Q: The target is an OsmC family peroxiredoxin from Mycetocola reblochoni: MPVTSEATARWSGTLTGGDGEVALASTPGLTLPVTWASRSEGTGQTSTPEELLGAAHAACFSMAFAKVLGDEGTPPETIQATAAVTFSQGTGITGSHLLVSATVPGLTSERFAELAEQAKQNCPVSVALAGVTVTLEASLA

The starting binder is a nanobody: QVQLVESGGGLVQAGGSLRLSCAASGFDFRLFSMAWYRQAPGKEREWVAAIRAVYGTTKYADSVKGRFTISRDNAKNTVYLQMNSLKPEDTAVYYCYVNDFEQYWGQGTQVTVSA

A model of the two together, with the target as the first chain:
């Protein structure tokens, strides 16, 4: 059975003079403001579509990595991931860089690096981002 | 547990400079954006500056842009706020902040700018 998840955005006004907000159906009471200035110029204190995509990418990677580590017989104690998604006005979304730290008892640094790369390649969000440069820096803590 | 410890505050004359430091522990500092907020007497806490984790990108409130510089040193788990051309309106308690799935604040350091 497929699972569908929903998010809604509402925008008011012009692109440059207006603002918007985003809600996630499963997280009542949470509203994330968005503006063009934050997206295009890095000004202001609102979220951006790229930050939302980064949240999705980091979450997806963490789940994929947890599965890969569990299948290896070395389940993680923790995985922390940050995804930096770059927007270039005139070009679009150009990249997603995953910065990852994990605590995995019993795993060598060499095997950790192999499994992290496998998780990056197989993560469904990475697959959906096939047209964008996806990079990874992972550290065994 | 997450700890943030600010230092470097003090009394300075208008036009002067101060450098604030925030020593962080209890989390993987490299992965998190850091920020400074401030709260003047009788006012709500307001955002001042932020620095991102991955590329070190900085953002500033309009009131401090061009005068304040946020930076980080991942080797020392420390974030800094260099404050130049200080004005009496910059007088406030300055707080270091991180969102590590919960909001964490330092104890604050007092900055007082005399006319």
């Amino acid at each position: 059975m497929p699972v569908t998840s929903e998010a809604t955005a509402r925008w008011s006004g012009t692109l440059t003079g207006g603002d918007g907000e985003v809600a996630l159906a499963s997280t009542p009471g949470l509203t994330l403001p968005v503006t063009w200035a934050s997206r295009s110029e890095g000004t202001g204190q609102t979220s951006t579509p790229e930050e939302l995509l980064g949240a999705a990418h980091a979450a997806c990677f963490s789940m994929a990595f947890a599965k890969v580590l569990g299948d290896e017989g070395t389940p993680p104690e923790t995985i922390q991931a940050t995804a930096a998604v770059t927007f270039s006005q005139g070009t679009g979304i150009t990249g997603s860089h995953l910065l990852v730290s994990a605590t995995v008892p019993g795993l060598t640094s060499e095997r950790f690096a192999e499994l992290a790369e496998q998780a990056k390649q197989n993560c469904p969000v990475s697959v959906a981002l096939a047209g964008v440069t996806v990079t990874l820096e992972a550290s065994l803590a | 547990q997450v700890q943030l410890v600010e230092s470097g505050g003090g009394l300075v004359q208008a036009g002067g400079s101060l450098r604030l430091s925030c020593a962080a522990s209890g989390f993987d500092f490299r992965l998190f954006s850091m920020a400074w907020y401030r709260q003047a007497p009788g006012k709500e806490r307001e955002w001042v500056a932020a620095i991102r984790a991955v590329y070190g990108t900085t953002k500033y409130a309009d009131s401090v842009k061009g005068r304040f510089t946020i930076s980080r040193d991942n080797a020392k788990n420390t974030v800094y706020l260099q404050m130049n051309s200080l004005k009496p309106e910059d007088t406030a308690v300055y707080y270091c902040y991180v969102n590590d799935f919960e909001q964490y604040w330092g104890q604050g350091t007092q900055v007082t700018v005399s006319a």

How does it sit on the target?

A: It lies mainly against the target's strands. In CDR1, D28 hydrogen-bonds to target S101, while L31 rests against Q80, L99, V100 and S101 and makes a backbone hydrogen bond to T82. In CDR2, V54 covers target A84, H97 and L99, and Y55 also meets A84. Binder K59 and framework W47 reach a target loop at G42 and Q45, respectively. Numbering runs sequentially along each chain, not by an antibody scheme. All structures and outcomes here are computed, not measured.

Q: What does L to P at position 31 of the binder do?

A: It is predicted to diminish binding. No reliable pose emerges to compare with leucine's contacts. Proline restricts the backbone and lacks an amide hydrogen, which may suit a residue lying against a strand poorly. The starting design remains the incumbent, the best so far and the base for further mutations.

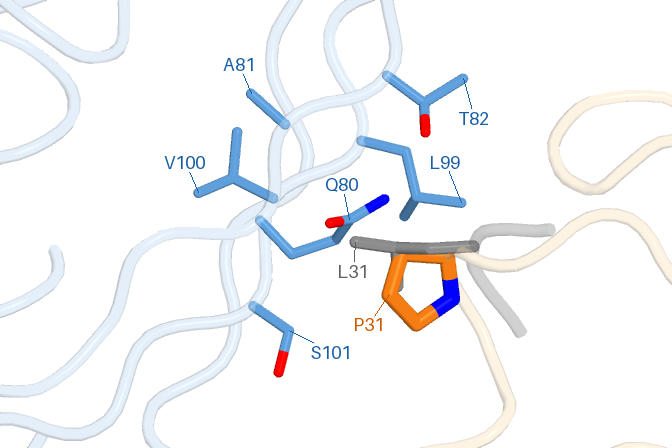
L to P at position 31, with the old side chain gray, the new one orange and target residues, including Q80, T82 and L99, blue. In every panel, a dashed line is a polar contact in that particular model; the text counts only contacts that most of the models share.

Q: What about R to V at position 52 with V to I at position 54, both in CDR2?

A: The modelled interaction gets much weaker, and the binder's placement becomes uncertain. R52 has no stable target contact, whereas V54 fits against target A84, H97 and L99. Isoleucine may crowd that spot, but either mutation could be responsible.

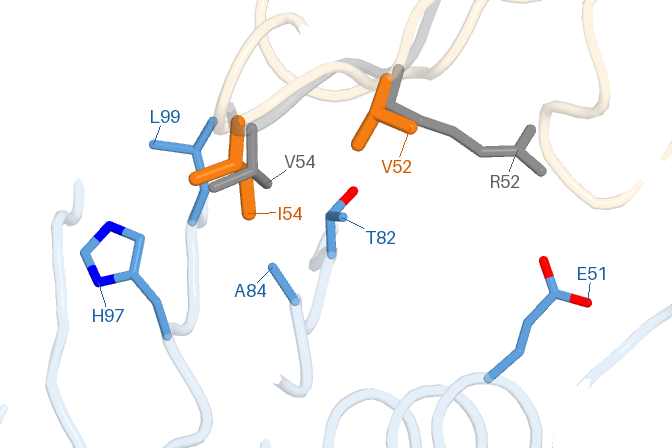
R to V at position 52 and V to I at position 54, with target A84, H97 and L99.

Q: And R to K at position 52 with K to H at position 59?

A: This pair is predicted to boost binding and becomes the incumbent. Position 52 still makes no lasting contact. H59 keeps lysine's packing against target G42 and adds hydrogen bonds to the backbone of E41 and G42. Its compact polar ring plausibly suits that exposed backbone, though neither mutation is tested alone.

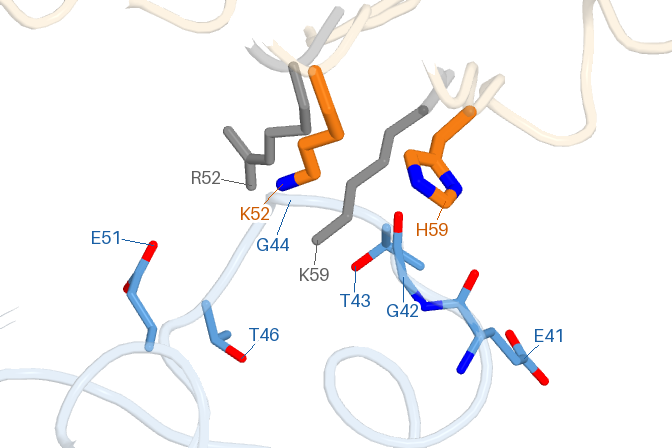
R to K at position 52 and K to H at position 59, with target E41, G42 and T43.

Q: How about V to S at position 54 with H to K at position 59?

A: Together they are computed to be strongly unfavorable, leaving no dependable pose. Serine offers less nonpolar surface to target A84, H97 and L99, and lysine probably gives up histidine's bonds to the target backbone. Both could contribute.

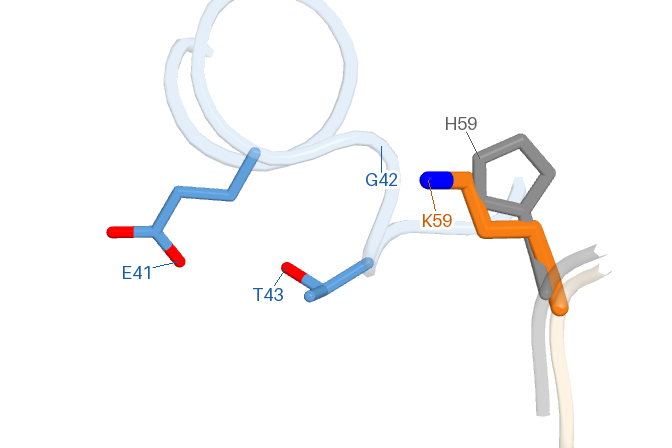
H to K at position 59, with target E41, G42 and T43.

Q: What comes of L to I at position 31 with Y to E at position 55?

A: Predicted binding falls sharply, and the binder cannot be placed with confidence. In the incumbent, L31 touches target Q80, A81 and S101, and Y55 touches A84. Branching nearer the backbone might disturb the first patch, and a charge might be unwelcome at the second.

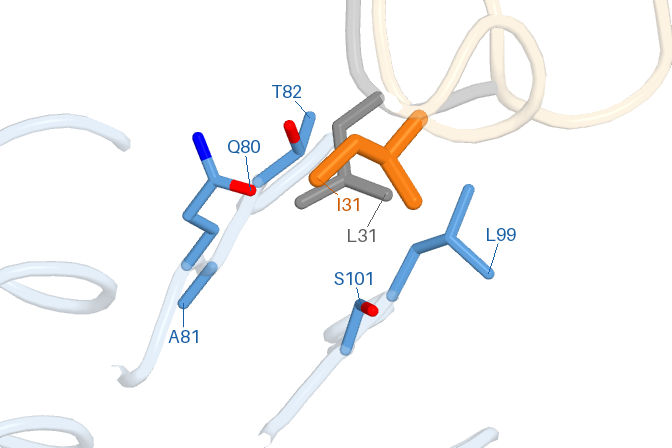
L to I at position 31, with target Q80, A81, T82 and S101.

Q: What does D to T at position 28, in CDR1, do?

A: Predicted binding is essentially unchanged. A hydrogen bond to target S101 gives way to one with Q80, apparently an even trade between small polar side chains. The incumbent keeps D28.

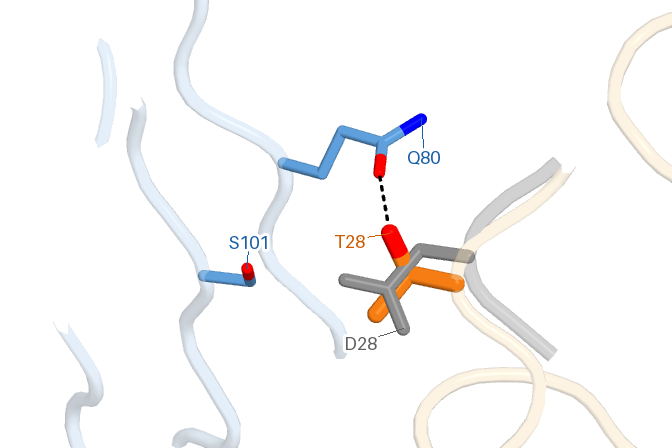
D to T at position 28, with target Q80 and S101.

Q: And D to Y at position 28?

A: This is computed to be neutral too, so D28 stays. Tyrosine leans on target S101 instead of hydrogen-bonding to it. Binder R30 gains packing with L99 and a salt bridge to E137, while binder L31 loses touch with S101. The gains and losses may cancel.

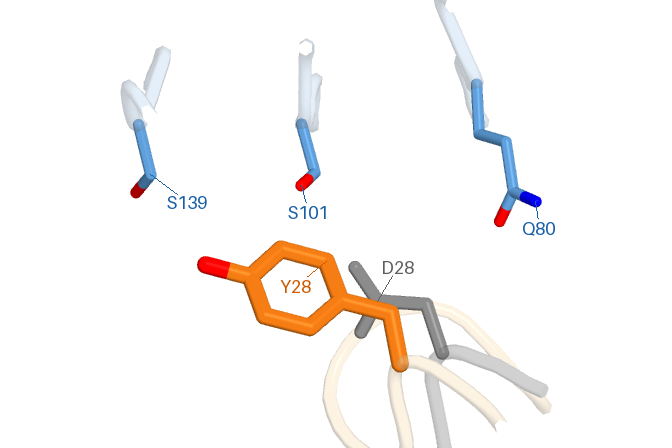
D to Y at position 28, with target Q80, S101 and S139.

Q: What about D to A at position 100, in CDR3?

A: The modelled interaction gets much stronger, making this design the incumbent. Neither side chain contacts the target steadily, and binder L31 loses its packing against S101, so the contacts do not explain the gain. Removing the charge might alter the loop's shape or the electrostatics near the interface.

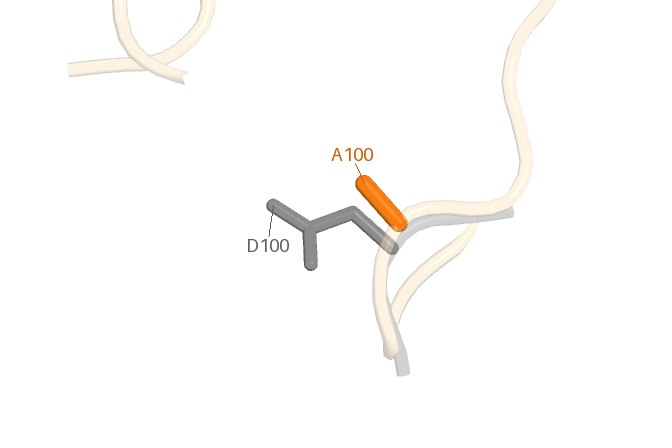
D to A at position 100, with no target residue near enough to show.

Q: With A100 in place, what does L to T at position 31 do?

A: It is predicted to diminish binding greatly. Threonine retains the backbone bond to target T82 and contact with L99, but hydrogen-bonds to Q80 where leucine packs against it. Binder F32 now meets Q80 as well. These additions seem a poor substitute for leucine's larger nonpolar surface.

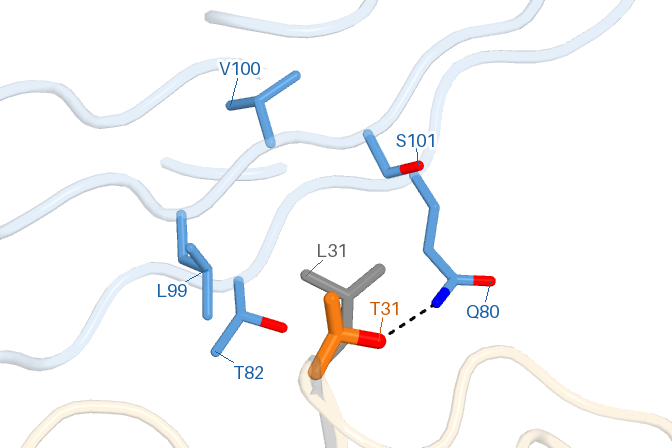
L to T at position 31, with target Q80, T82 and L99.

Q: How does L to Y at position 31 fare?

A: The modelled interaction gets weaker. Tyrosine keeps the bond to target T82 and spreads over L99, V100 and S101, leaving Q80 to binder F32. Binder R30 gains contact with L99 but loses its hydrogen bond to S139, and D28 loses its bond to S101. The ring may be displacing its neighbors.

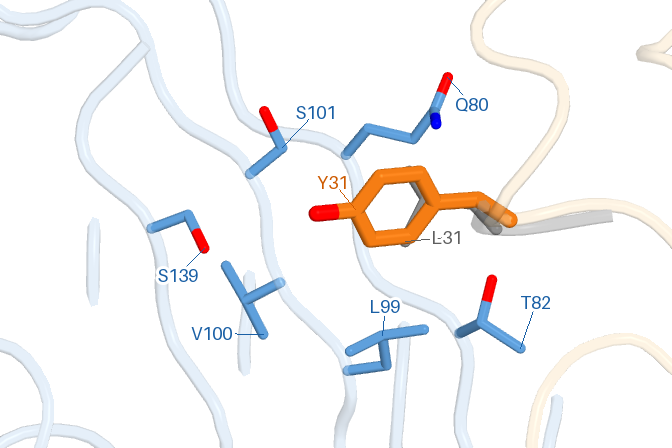
L to Y at position 31, with target L99, V100, S101 and S139.

Q: And L to D at position 31 with Y to L at position 55?

A: That design is computed to be highly unfavorable and has no trustworthy pose. Aspartate would put a charge beside target L99, and leucine would replace the ring lying against A84. Their separate effects are unknown.

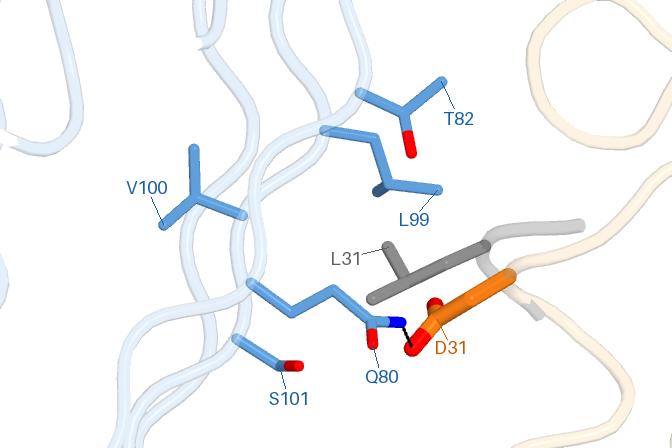
L to D at position 31, with target Q80, T82 and L99.

Q: What about L to N at position 31?

A: Binding is predicted to diminish. Asparagine preserves the backbone bond to target T82 and contact with L99, but packing against Q80 disappears, as does the bond from binder R30 to S139. It is close to leucine in size, so its polarity is a likely cause.

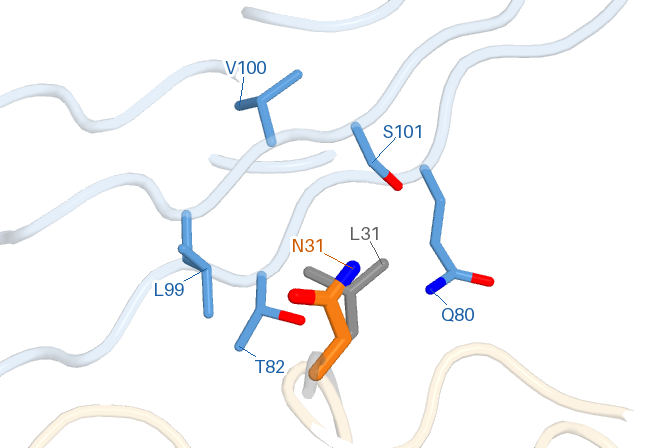
L to N at position 31, with target Q80, T82 and L99.

Q: What happens with F to P at position 101, in CDR3?

A: The modelled interaction becomes far weaker. Binder F101 only grazes target Q80, and proline makes no steady contact, while D28 and L31 gain packing against target S101. So small a loss hardly explains the result. Proline may reshape CDR3, or the ring may support the binder's own structure.

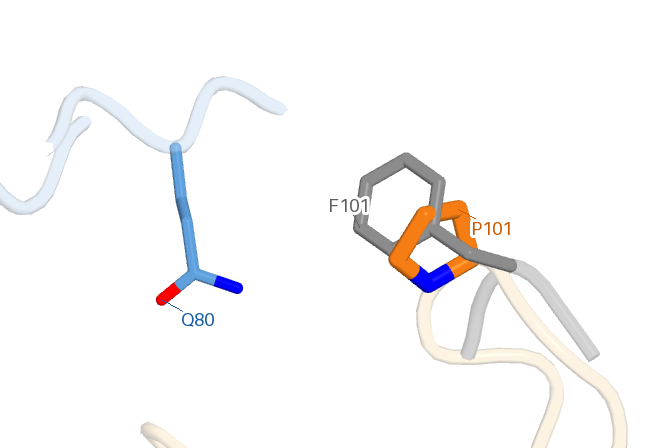
F to P at position 101, with target Q80.

Q: And L to W at position 31?

A: It is computed to be very unfavorable. Tryptophan keeps leucine's contacts, extends to target V100 and S101, and hydrogen-bonds to the L99 backbone. Binder F32 and Y55 also pick up Q80 and H97, respectively, but D28 loses its bond to S101. Accommodating so large a ring may cost more than the added contacts return.

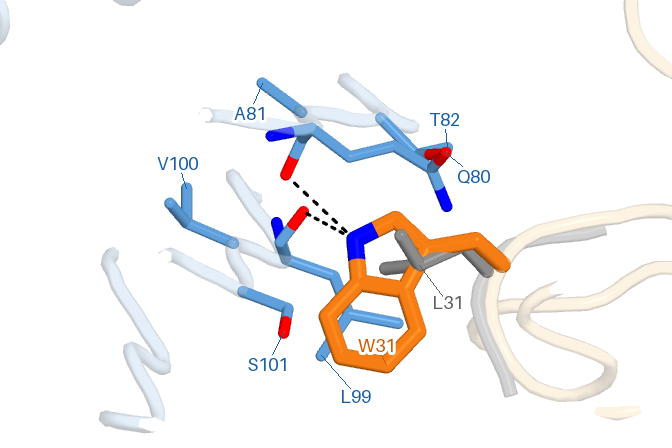
L to W at position 31, with target Q80, L99, V100 and S101.

Q: What does Y to N at position 55 do?

A: This mutation is predicted to diminish binding. Tyrosine rests against target A84, whereas asparagine has no consistent partner. It is probably too short and polar to cover alanine's methyl group.

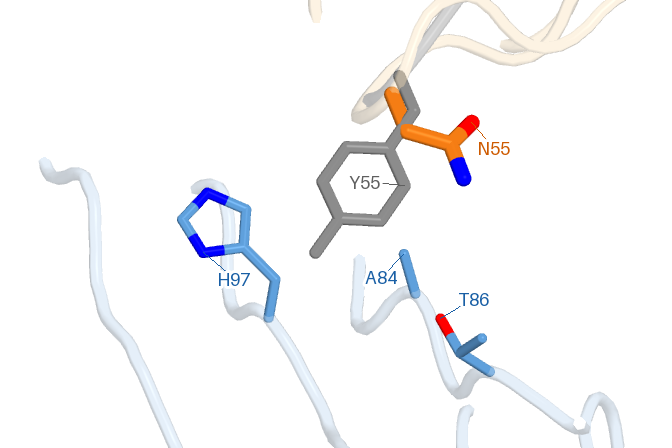
Y to N at position 55, with target A84, T86 and H97.

Q: How about L to I at position 31 with Y to G at position 55?

A: The modelled interaction gets weaker. Isoleucine keeps leucine's contacts with target Q80, T82 and L99 and adds S101, but glycine has no side chain to reach A84. That points toward the missing tyrosine, although isoleucine's own effect is not isolated.

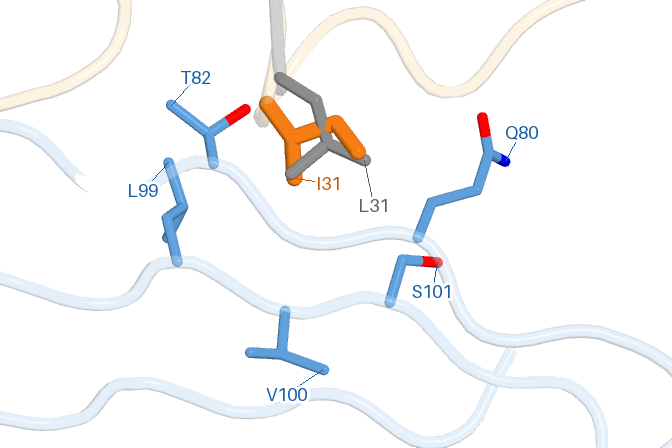
L to I at position 31, with target Q80, T82, L99 and S101.

Q: Which design comes out best overall?

A: The one combining R to K at position 52, K to H at position 59 and D to A at position 100: QVQLVESGGGLVQAGGSLRLSCAASGFDFRLFSMAWYRQAPGKEREWVAAIKAVYGTTHYADSVKGRFTISRDNAKNTVYLQMNSLKPEDTAVYYCYVNAFEQYWGQGTQVTVSA

It is predicted to bind much more strongly than the starting design, with moderate confidence in the modelled interface.

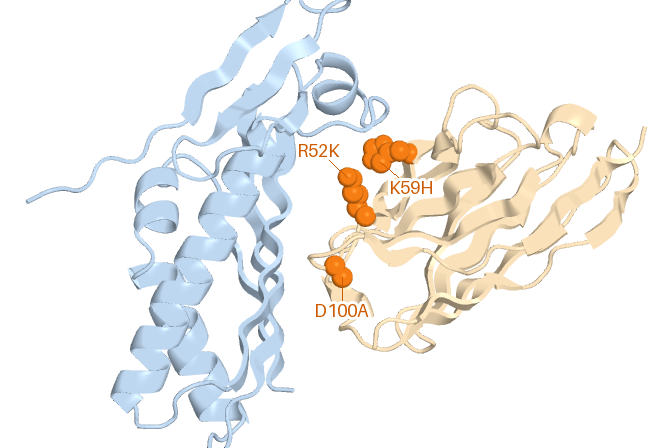
The final complex, with the target pale blue, the binder pale orange and side chains that differ from the start as orange spheres.

Q: What does this target want from a binder?

A: The predictions favor well-fitted nonpolar packing against its strands. Binder position 31 does best with leucine, against target Q80 and L99 with a backbone bond to T82. Tyrosine at 55 covers target A84, and valine at 54 meets A84, H97 and L99, though the case for valine rests on paired mutations.

Polar contacts surround this patch: binder R30 with target E137 and S139, W47 with Q45, and H59 with the E41 backbone. Histidine at 59 is favored in combination with lysine at 52, and position 28 accepts aspartate, threonine or tyrosine. In CDR3, the predictions prefer alanine to aspartate at 100 and phenylanine's ring to proline at 101, despite little direct contact. They disfavor proline, polar side chains and large aromatics at 31, even when contacts multiply, and argue against giving up the ring at 55.